How does a small protein hold on to a surface where greasy side chains, backbone hydrogen-bonding groups and charges lie side by side? It has to cover the first while finding partners for the others. That was the problem posed by the strands and loops of our target, a bacterial HIT domain-containing protein.

The target sequence: MSAHEHVAANELAFAVRDANPVTPGHSLVIPRREVATWFEATPEEQVAIMALVTEVKDGLEAELHPDGWNVGINVGAAGGQTVFHLHVHLIPRFHGDSAQPGGDLRGPIPGRGHHPPAG

The starting design, a 94-residue minibinder: MRYLRIFDDGARGRENRRALRELVELIRRIRAAGGDDEGLIREFRRRFDRLIRSVSEEEGEEEDIARALIIYLGQQLSDEEDSALFLRIIRRRR

Modelled complex:
């Protein structure tokens, strides 16, 4: 049995790398049960998911030393969800990884990602 | 910490990516045929099941892998109608 990348998991959730990572280590945490949205997950599932996010983050921290993180969930079509299978994004961030100002959770709607100037 | 990497940078990862792209194309063909072509739907299910088994031989639990692949396929299907068709096809597996 050869060594290979291992599955991060707990009783209710598991983690995978994103198929098209936006940064090194971009991961998805996914409930084992078929759950469409965050708000349909049970409280126990929500706790298990976030516990696993933290565990994956700790592992990625030791290997990649990112400068920051985004943790996010797209819910519903208007929120960008195209597949109704819940997955939580964990995205390691590195200084300079965005060519544009922002690149944070205020920017899911282009052109509306910062506080408007007064008057 | 251990995590599943379905699409590594080696030959296996390239083969799995190719298989995924072929499944995306098959969904589009099914939709173009009206969404109810039983032959194409059976072919999709056979190929999808084969991909799950192929990944599982190296990486772990079949149900976790199936879930991840459903999410990966859905991310490739940016058209909402293609995604809905795909999910209807997958649900009949149960």
């Amino acid at each position: 049995m050869s060594a290979h990348e291992h599955v991060a998991a707990n009783e209710l959730a598991f983690a995978v790398r994103d198929a098209n990572p936006v940064t090194p280590g971009h991961s998805l945490v996914i409930p084992r049960r078929e759950v469409a949205t965050w708000f349909e997950a049970t409280p126990e599932e929500q706790v298990a998911i976030m516990a696993l996010v933290t565990e994956v983050k700790d592992g990625l921290e030791a290997e990649l030393h990112p400068d920051g993180w985004n943790v996010g969930i797209n819910v519903g079509a208007a929120g960008g969800q195209t597949v109704f299978h819940l997955h939580v994004h964990l995205i390691p961030r590195f200084h300079g990884d965005s060519a544009q100002p922002g690149g944070d959770l205020r920017g899911p709607i282009p052109g509306r990602g910062h506080h408007p100037p007064a008057g | 910490m251990r995590y599943l990497r379905i699409f590594d940078d080696g030959a296996r990862g390239r083969e799995n990516r190719r298989a995924l792209r072929e499944l995306v194309e098959l969904i589009r063909r099914i939709r173009a045929a009206g969404g109810d072509d039983e032959g194409l739907i059976r072919e999709f299910r056979r190929r999808f099941d084969r991909l799950i088994r192929s990944v599982s031989e190296e990486e772990g639990e079949e149900e976790d892998i199936a879930r991840a692949l459903i999410i990966y396929l859905g991310q490739q299907l940016s058209d909402e109608e293609d995604s809905a068709l795909f999910l209807r096809i997958i649900r009949r597996r149960r």

Every effect on binding described here, like every structure, was predicted by computer rather than measured.

## Trial 1: Positions 2, 72 and 87

The binder changes Arg2Met, Tyr72Arg and Leu87Met brought a large predicted loss. In the binder's opening loop, position 2 lost its backbone hydrogen bond to target Ala8. On helix 3, tyrosine had covered target Val16 and bonded to the target's Arg17 backbone; arginine did neither. Either loss may have outweighed Met87's new contact with target Val83.

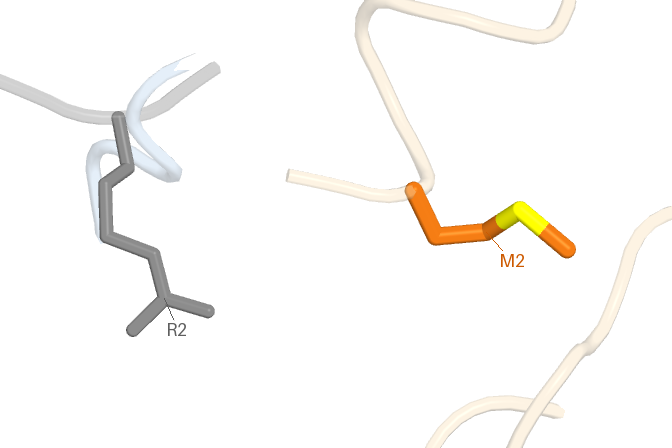
Arg2Met, with the old binder overlaid on the new pose, the old side chain gray and the new orange; target residues, blue in close-ups, are too distant to appear. In every panel, a dashed line is a polar contact in that particular model; the description keeps to bonds found in a majority of the models.

## Trial 2: Positions 67 and 78

Arg67Glu and Ser78Thr left the modelled interface essentially level, so the starting design stayed. On helix 3, Arg67 had touched target Phe14, Ile30 and Glu34 and bonded to the target's Arg32 backbone. Glutamate kept Phe14 and hydrogen-bonded to target His85, perhaps an even trade. Loop position 78 had no lasting contact either way.

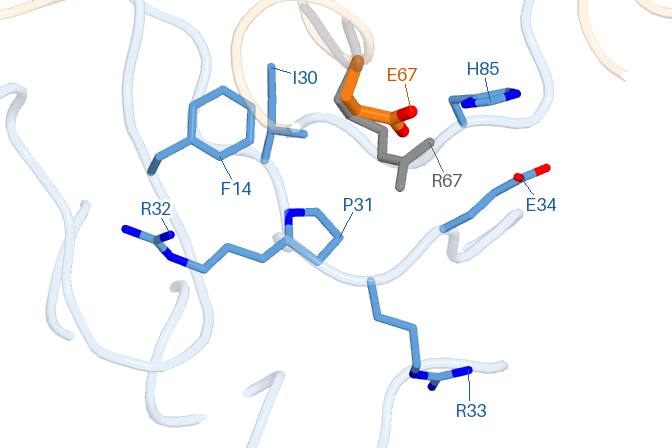
Arg67Glu among target Phe14, Ile30, Arg32, Glu34 and His85.

## Trial 3: Positions 3, 4 and 71

With Tyr3Glu, Leu4Ile and Ile71Phe, the modelled interface deteriorated. Glu3 formed a salt bridge with target Arg17, Ile4 reached target Val7, and Phe71 exchanged target His85 for Leu28 and Val83. But the binder shifted, and its Arg67 left target Ile30 and Glu34, possibly because the new ring needed room.

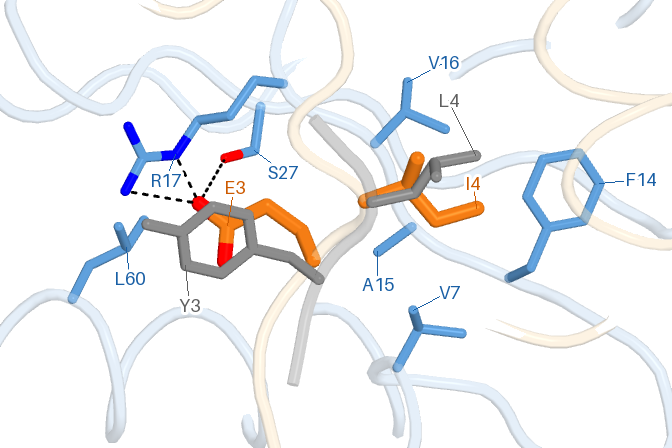
Tyr3Glu and Leu4Ile beside target Val7, Val16, Arg17 and Ser27.

## Trial 4: Positions 4 and 67

Leu4Ile and Arg67Val produced a predicted gain, making this the best design so far. Ile4 added contact with target Val7 and kept its backbone bond to target Arg17, though not to Ala15. Val67 gave up arginine's long reach and rested against target Phe14 and His85. Compact, branched side chains may have suited both spots.

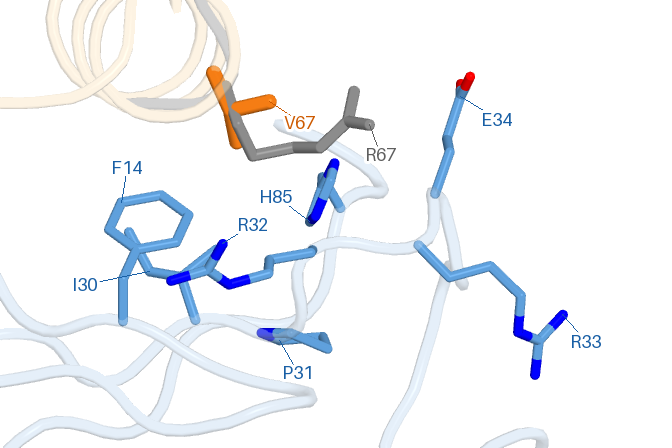
Arg67Val with target Phe14, Ile30, Glu34 and His85.

## Trial 5: Positions 3, 67 and 72

Tyr3His, Val67Arg and Tyr72Phe improved the modelled interface, and joined Ile4 in the best design so far. His3 hydrogen-bonded to target Arg17, and Arg67 recovered its earlier contacts. Without the hydroxyl, Phe72 lost a bond to the target backbone but added target Leu28 to Val16, Asp18 and Ala19. A plain ring plausibly suited this largely nonpolar patch, although no change could be credited alone.

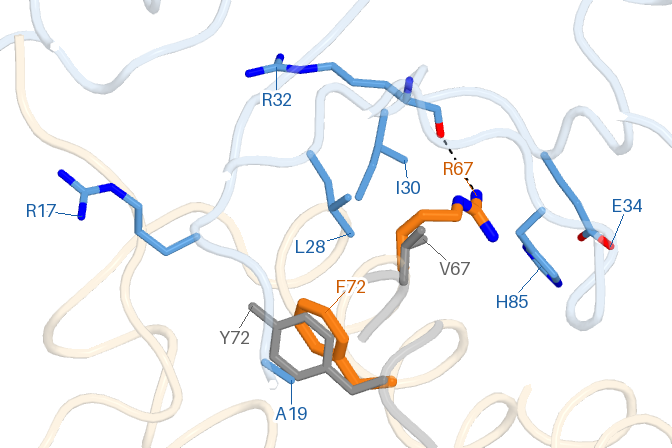
Tyr72Phe and Val67Arg near target Ala19, Leu28, Ile30 and Arg32.

## Trial 6: Positions 8, 63 and 65

Asp8Asn, Glu63Arg and Ile65Val gave a predicted loss. Binder positions 8 and 65 made no consistent contact before or after. The binder's new Arg63, on helix 3, came up against target Arg32, so repulsion between positive charges was a likely cost.

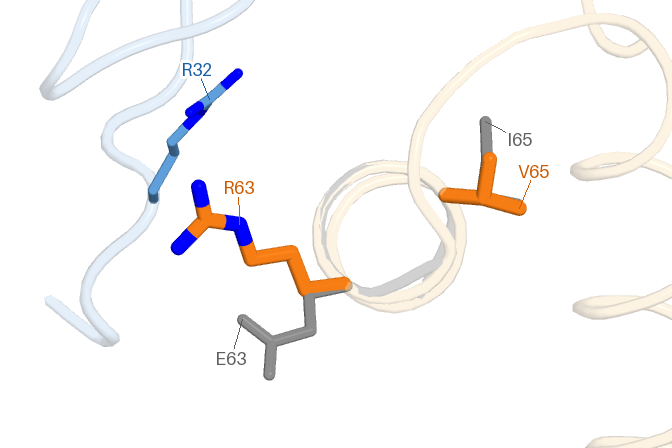
Glu63Arg and Ile65Val, shown with target Arg32.

## Trial 7: Positions 59, 67 and 72

After Glu59Asp, Arg67Met and Phe72Ser, the modelled interface deteriorated sharply. Position 59 had only grazed the target, and Met67 found the same partners as valine had. Serine, however, kept just a faint touch on target Ala19, so leaving the ring's patch uncovered seemed the likeliest cause.

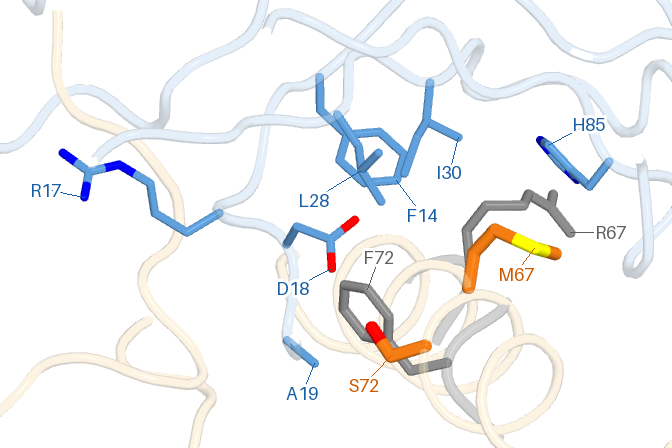
Arg67Met and Phe72Ser with target Phe14, Ala19, Leu28 and His85.

## Trial 8: Positions 4 and 68

Ile4Val and Ala68Leu led to a large predicted loss. Ile4 had lain against target Val7 and Val16, and Ala68 against target Phe14. The new binder could not be placed reliably, leaving no contacts to explain the result. Crowding by leucine remained only a guess.

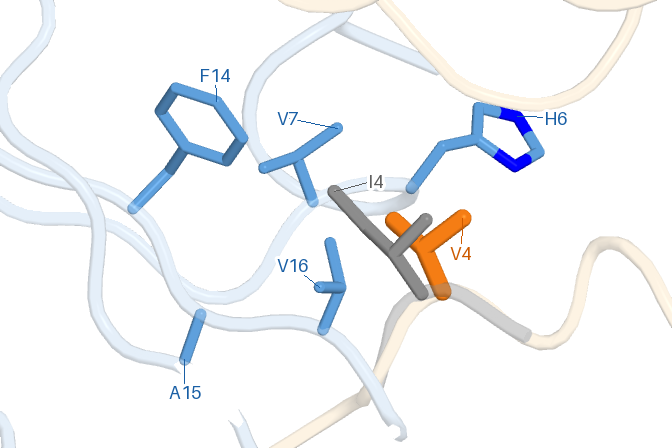
Ile4Val near target Val7, Phe14 and Val16.

## Trial 9: Positions 5, 59 and 75

Arg5Asp, Glu59Met and Gln75His made the modelled interface much worse. Binder Arg5 had sat near the like charge of target Arg17, but had also formed a salt bridge with target Glu63. That bridge vanished, as did Gln75's hydrogen bond to target His87. The binder sat differently, with Asp5 at target Ala19 and Met59 at target His4.

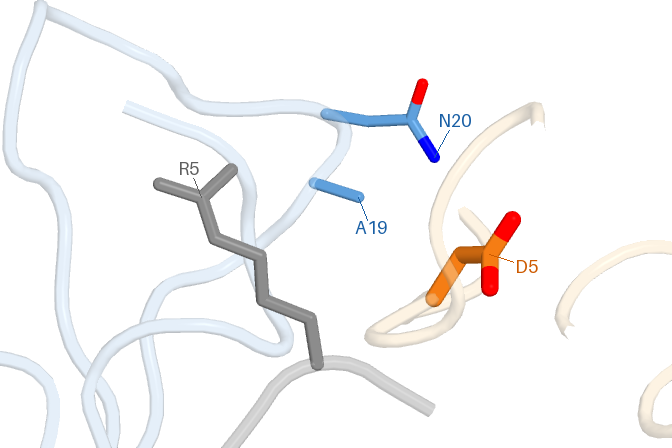
Arg5Asp with target Ala19 and Asn20, the old binder overlaid on the new pose.

## Trial 10: Positions 5 and 67

For Arg5Pro and Arg67His, the predicted loss was large. His67 hydrogen-bonded to target His85 in place of Arg32. Pro5 held none of arginine's contacts, and neighbouring Ile4 lost its backbone bond to target Arg17, suggesting that proline's rigid ring had distorted the loop.

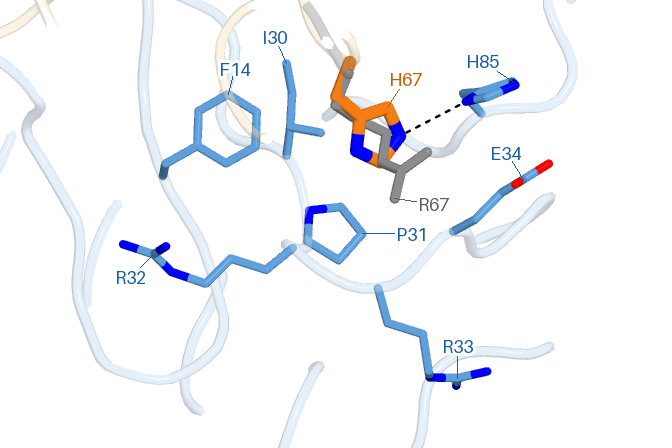
Arg67His beside target Phe14, Glu34 and His85.

## Trial 11: Positions 4 and 17

Ile4Glu and Arg17Phe caused the modelled interface to deteriorate severely. Glu4 abandoned target Val7 and Val16, as one might expect of a charge facing hydrocarbon. On helix 1, the binder's own Arg17 had donated a hydrogen bond to the target's Ala19 backbone, which a phenyl ring could not replace.

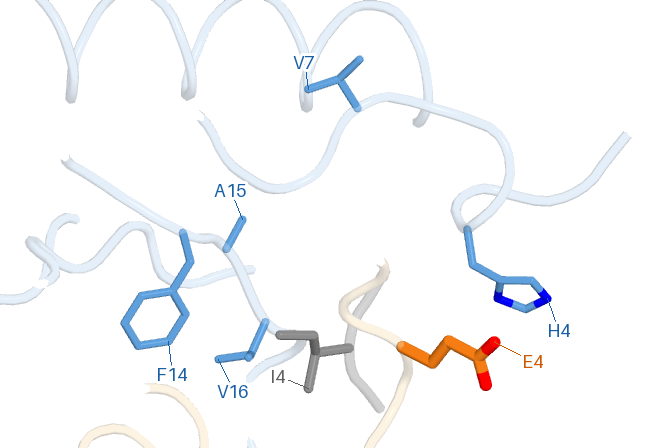
Ile4Glu with target Val7, Ala15 and Val16.

## Trial 12: Positions 2, 5 and 7

Next came Arg2Met, Arg5Ser and Phe7Leu, and a predicted loss. Leu7 still touched target Ala19, but Met2 dropped the backbone bond to target His6, and Ser5 lacked the salt bridge to target Glu63. Together these may have loosened the opening loop.

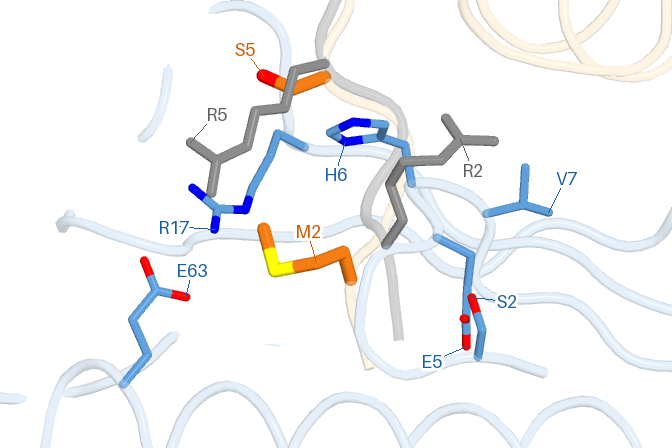
Arg2Met and Arg5Ser near target Glu5, His6, Arg17 and Glu63.

## Trial 13: Positions 2, 17 and 72

Arg2Lys, Arg17His and Phe72Met resulted in a steep predicted loss. Lys2 preserved the backbone bonds, though not the contact with target Val7. His17 lost the hydrogen bond to target Ala19, and Met72 fell short of target Leu28. Arginine's reach and the ring's shape may both have mattered.

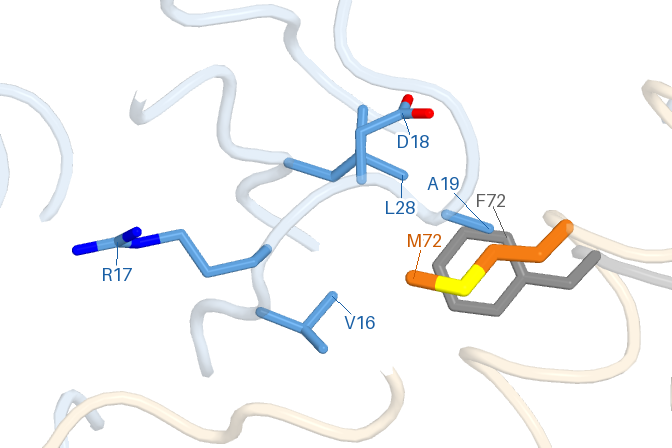
Phe72Met with target Val16, Asp18, Ala19 and Leu28.

## Trial 14: Positions 2 and 4

With Arg2Thr and Ile4Trp, the modelled interface worsened. Thr2 merely brushed target His6 and Ala8, where arginine had paired backbone to backbone. Trp4 kept target Val16 but swapped Val7 for Phe14. The cost probably lay in this weaker modelled hold on the target's early loop.

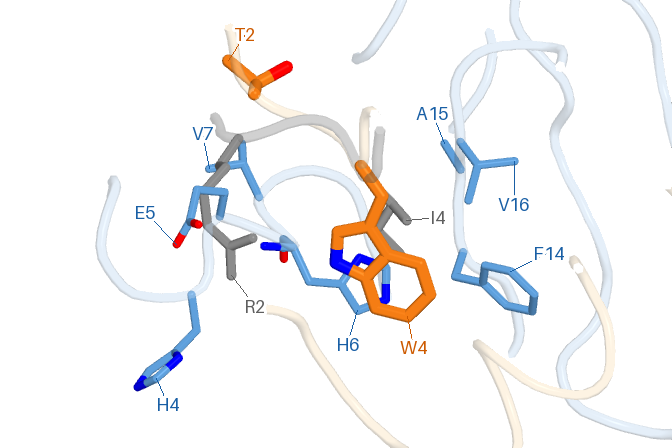
Ile4Trp and Arg2Thr beside target His6, Val7, Phe14 and Val16.

## Trial 15: Positions 59 and 64

Glu59Leu and Asp64Leu carried a large predicted loss. Leu59 found no stable partner. On helix 3, Leu64 still lay against target Phe14 but could not reproduce aspartate's salt bridge with target Arg32, which suggested that the charge mattered.

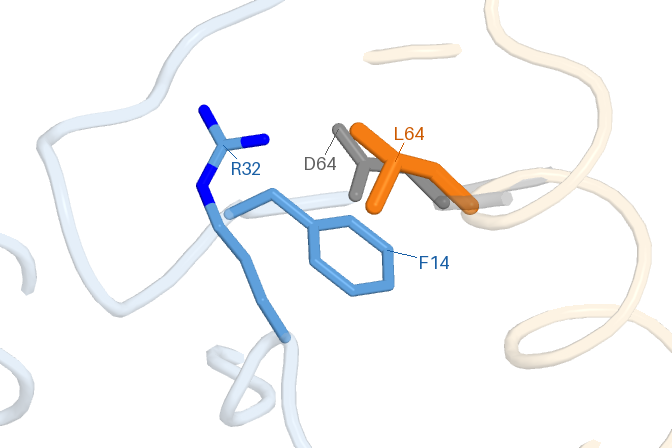
Asp64Leu with target Phe14 and Arg32.

## Trial 16: Positions 67 and 87

Arg67Val and Leu87Arg yielded a predicted gain, and both were kept. Val67 again traded arginine's reach for target Phe14 and His85, while binder Ala68 moved onto target Val16 and binder Ile71 gained target Val83. On helix 4, Leu87 had skimmed target His85, and arginine made no lasting contact. Helix 3 may have settled better, but the contacts did not clearly explain the gain.

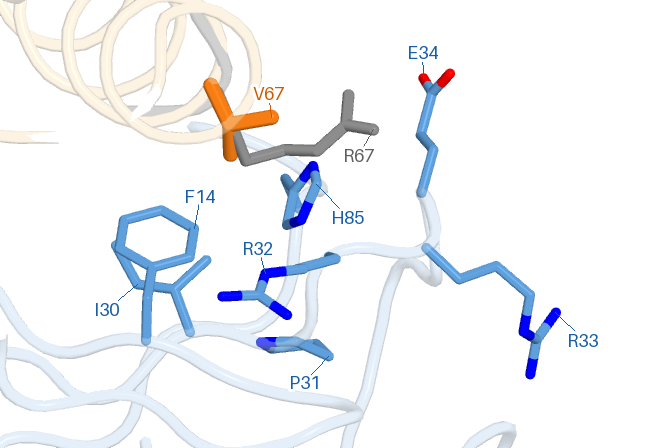
Arg67Val among target Phe14, Ile30, Arg32, Glu34 and His85.

## What the target asked for

That last design was the best overall, a large predicted gain over the start. It carried Tyr3His, Leu4Ile, Arg67Val, Tyr72Phe and Leu87Arg.

Its sequence: MRHIRIFDDGARGRENRRALRELVELIRRIRAAGGDDEGLIREFRRRFDRLIRSVSEEEGEEEDIAVALIIFLGQQLSDEEDSALFRRIIRRRR

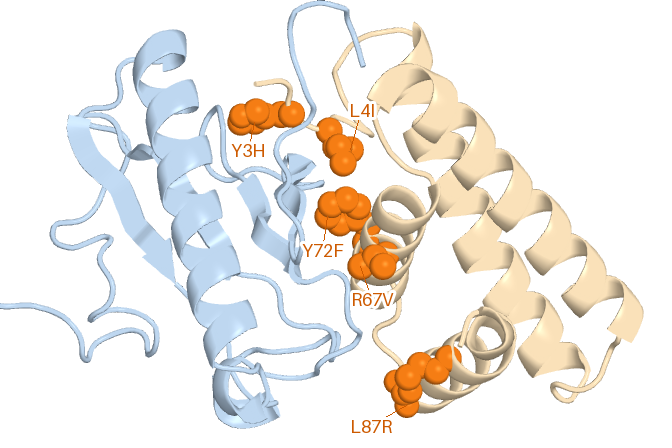
The whole final complex, with the target pale blue, the binder pale orange and side chains that differ from the start as orange spheres.

Because changes always came in groups, the lessons for single positions were inferences. In the binder's opening loop, the predictions favored backbone pairing with target His6, Ala8 and Arg17, supported by binder Arg2, a hydrogen-bonding His3, and a nonpolar Ile4 against target Val7 and Val16. They also favored arginine at binder positions 5 and 17, reaching target Glu63 and the Ala19 backbone respectively.

On helix 3, they favored an acidic side chain at 64 facing target Arg32, a small one at 68, isoleucine at 71, and phenylalanine at 72 over target Val16 and Leu28. Position 67 seemed more tolerant, since valine and arginine each appeared in predicted gains.

What the predictions discouraged in the binder was charge or great bulk at 4, proline or aspartate at 5, a positive charge at 63, removal of the acid at 64, and loss of the aromatic ring at 72.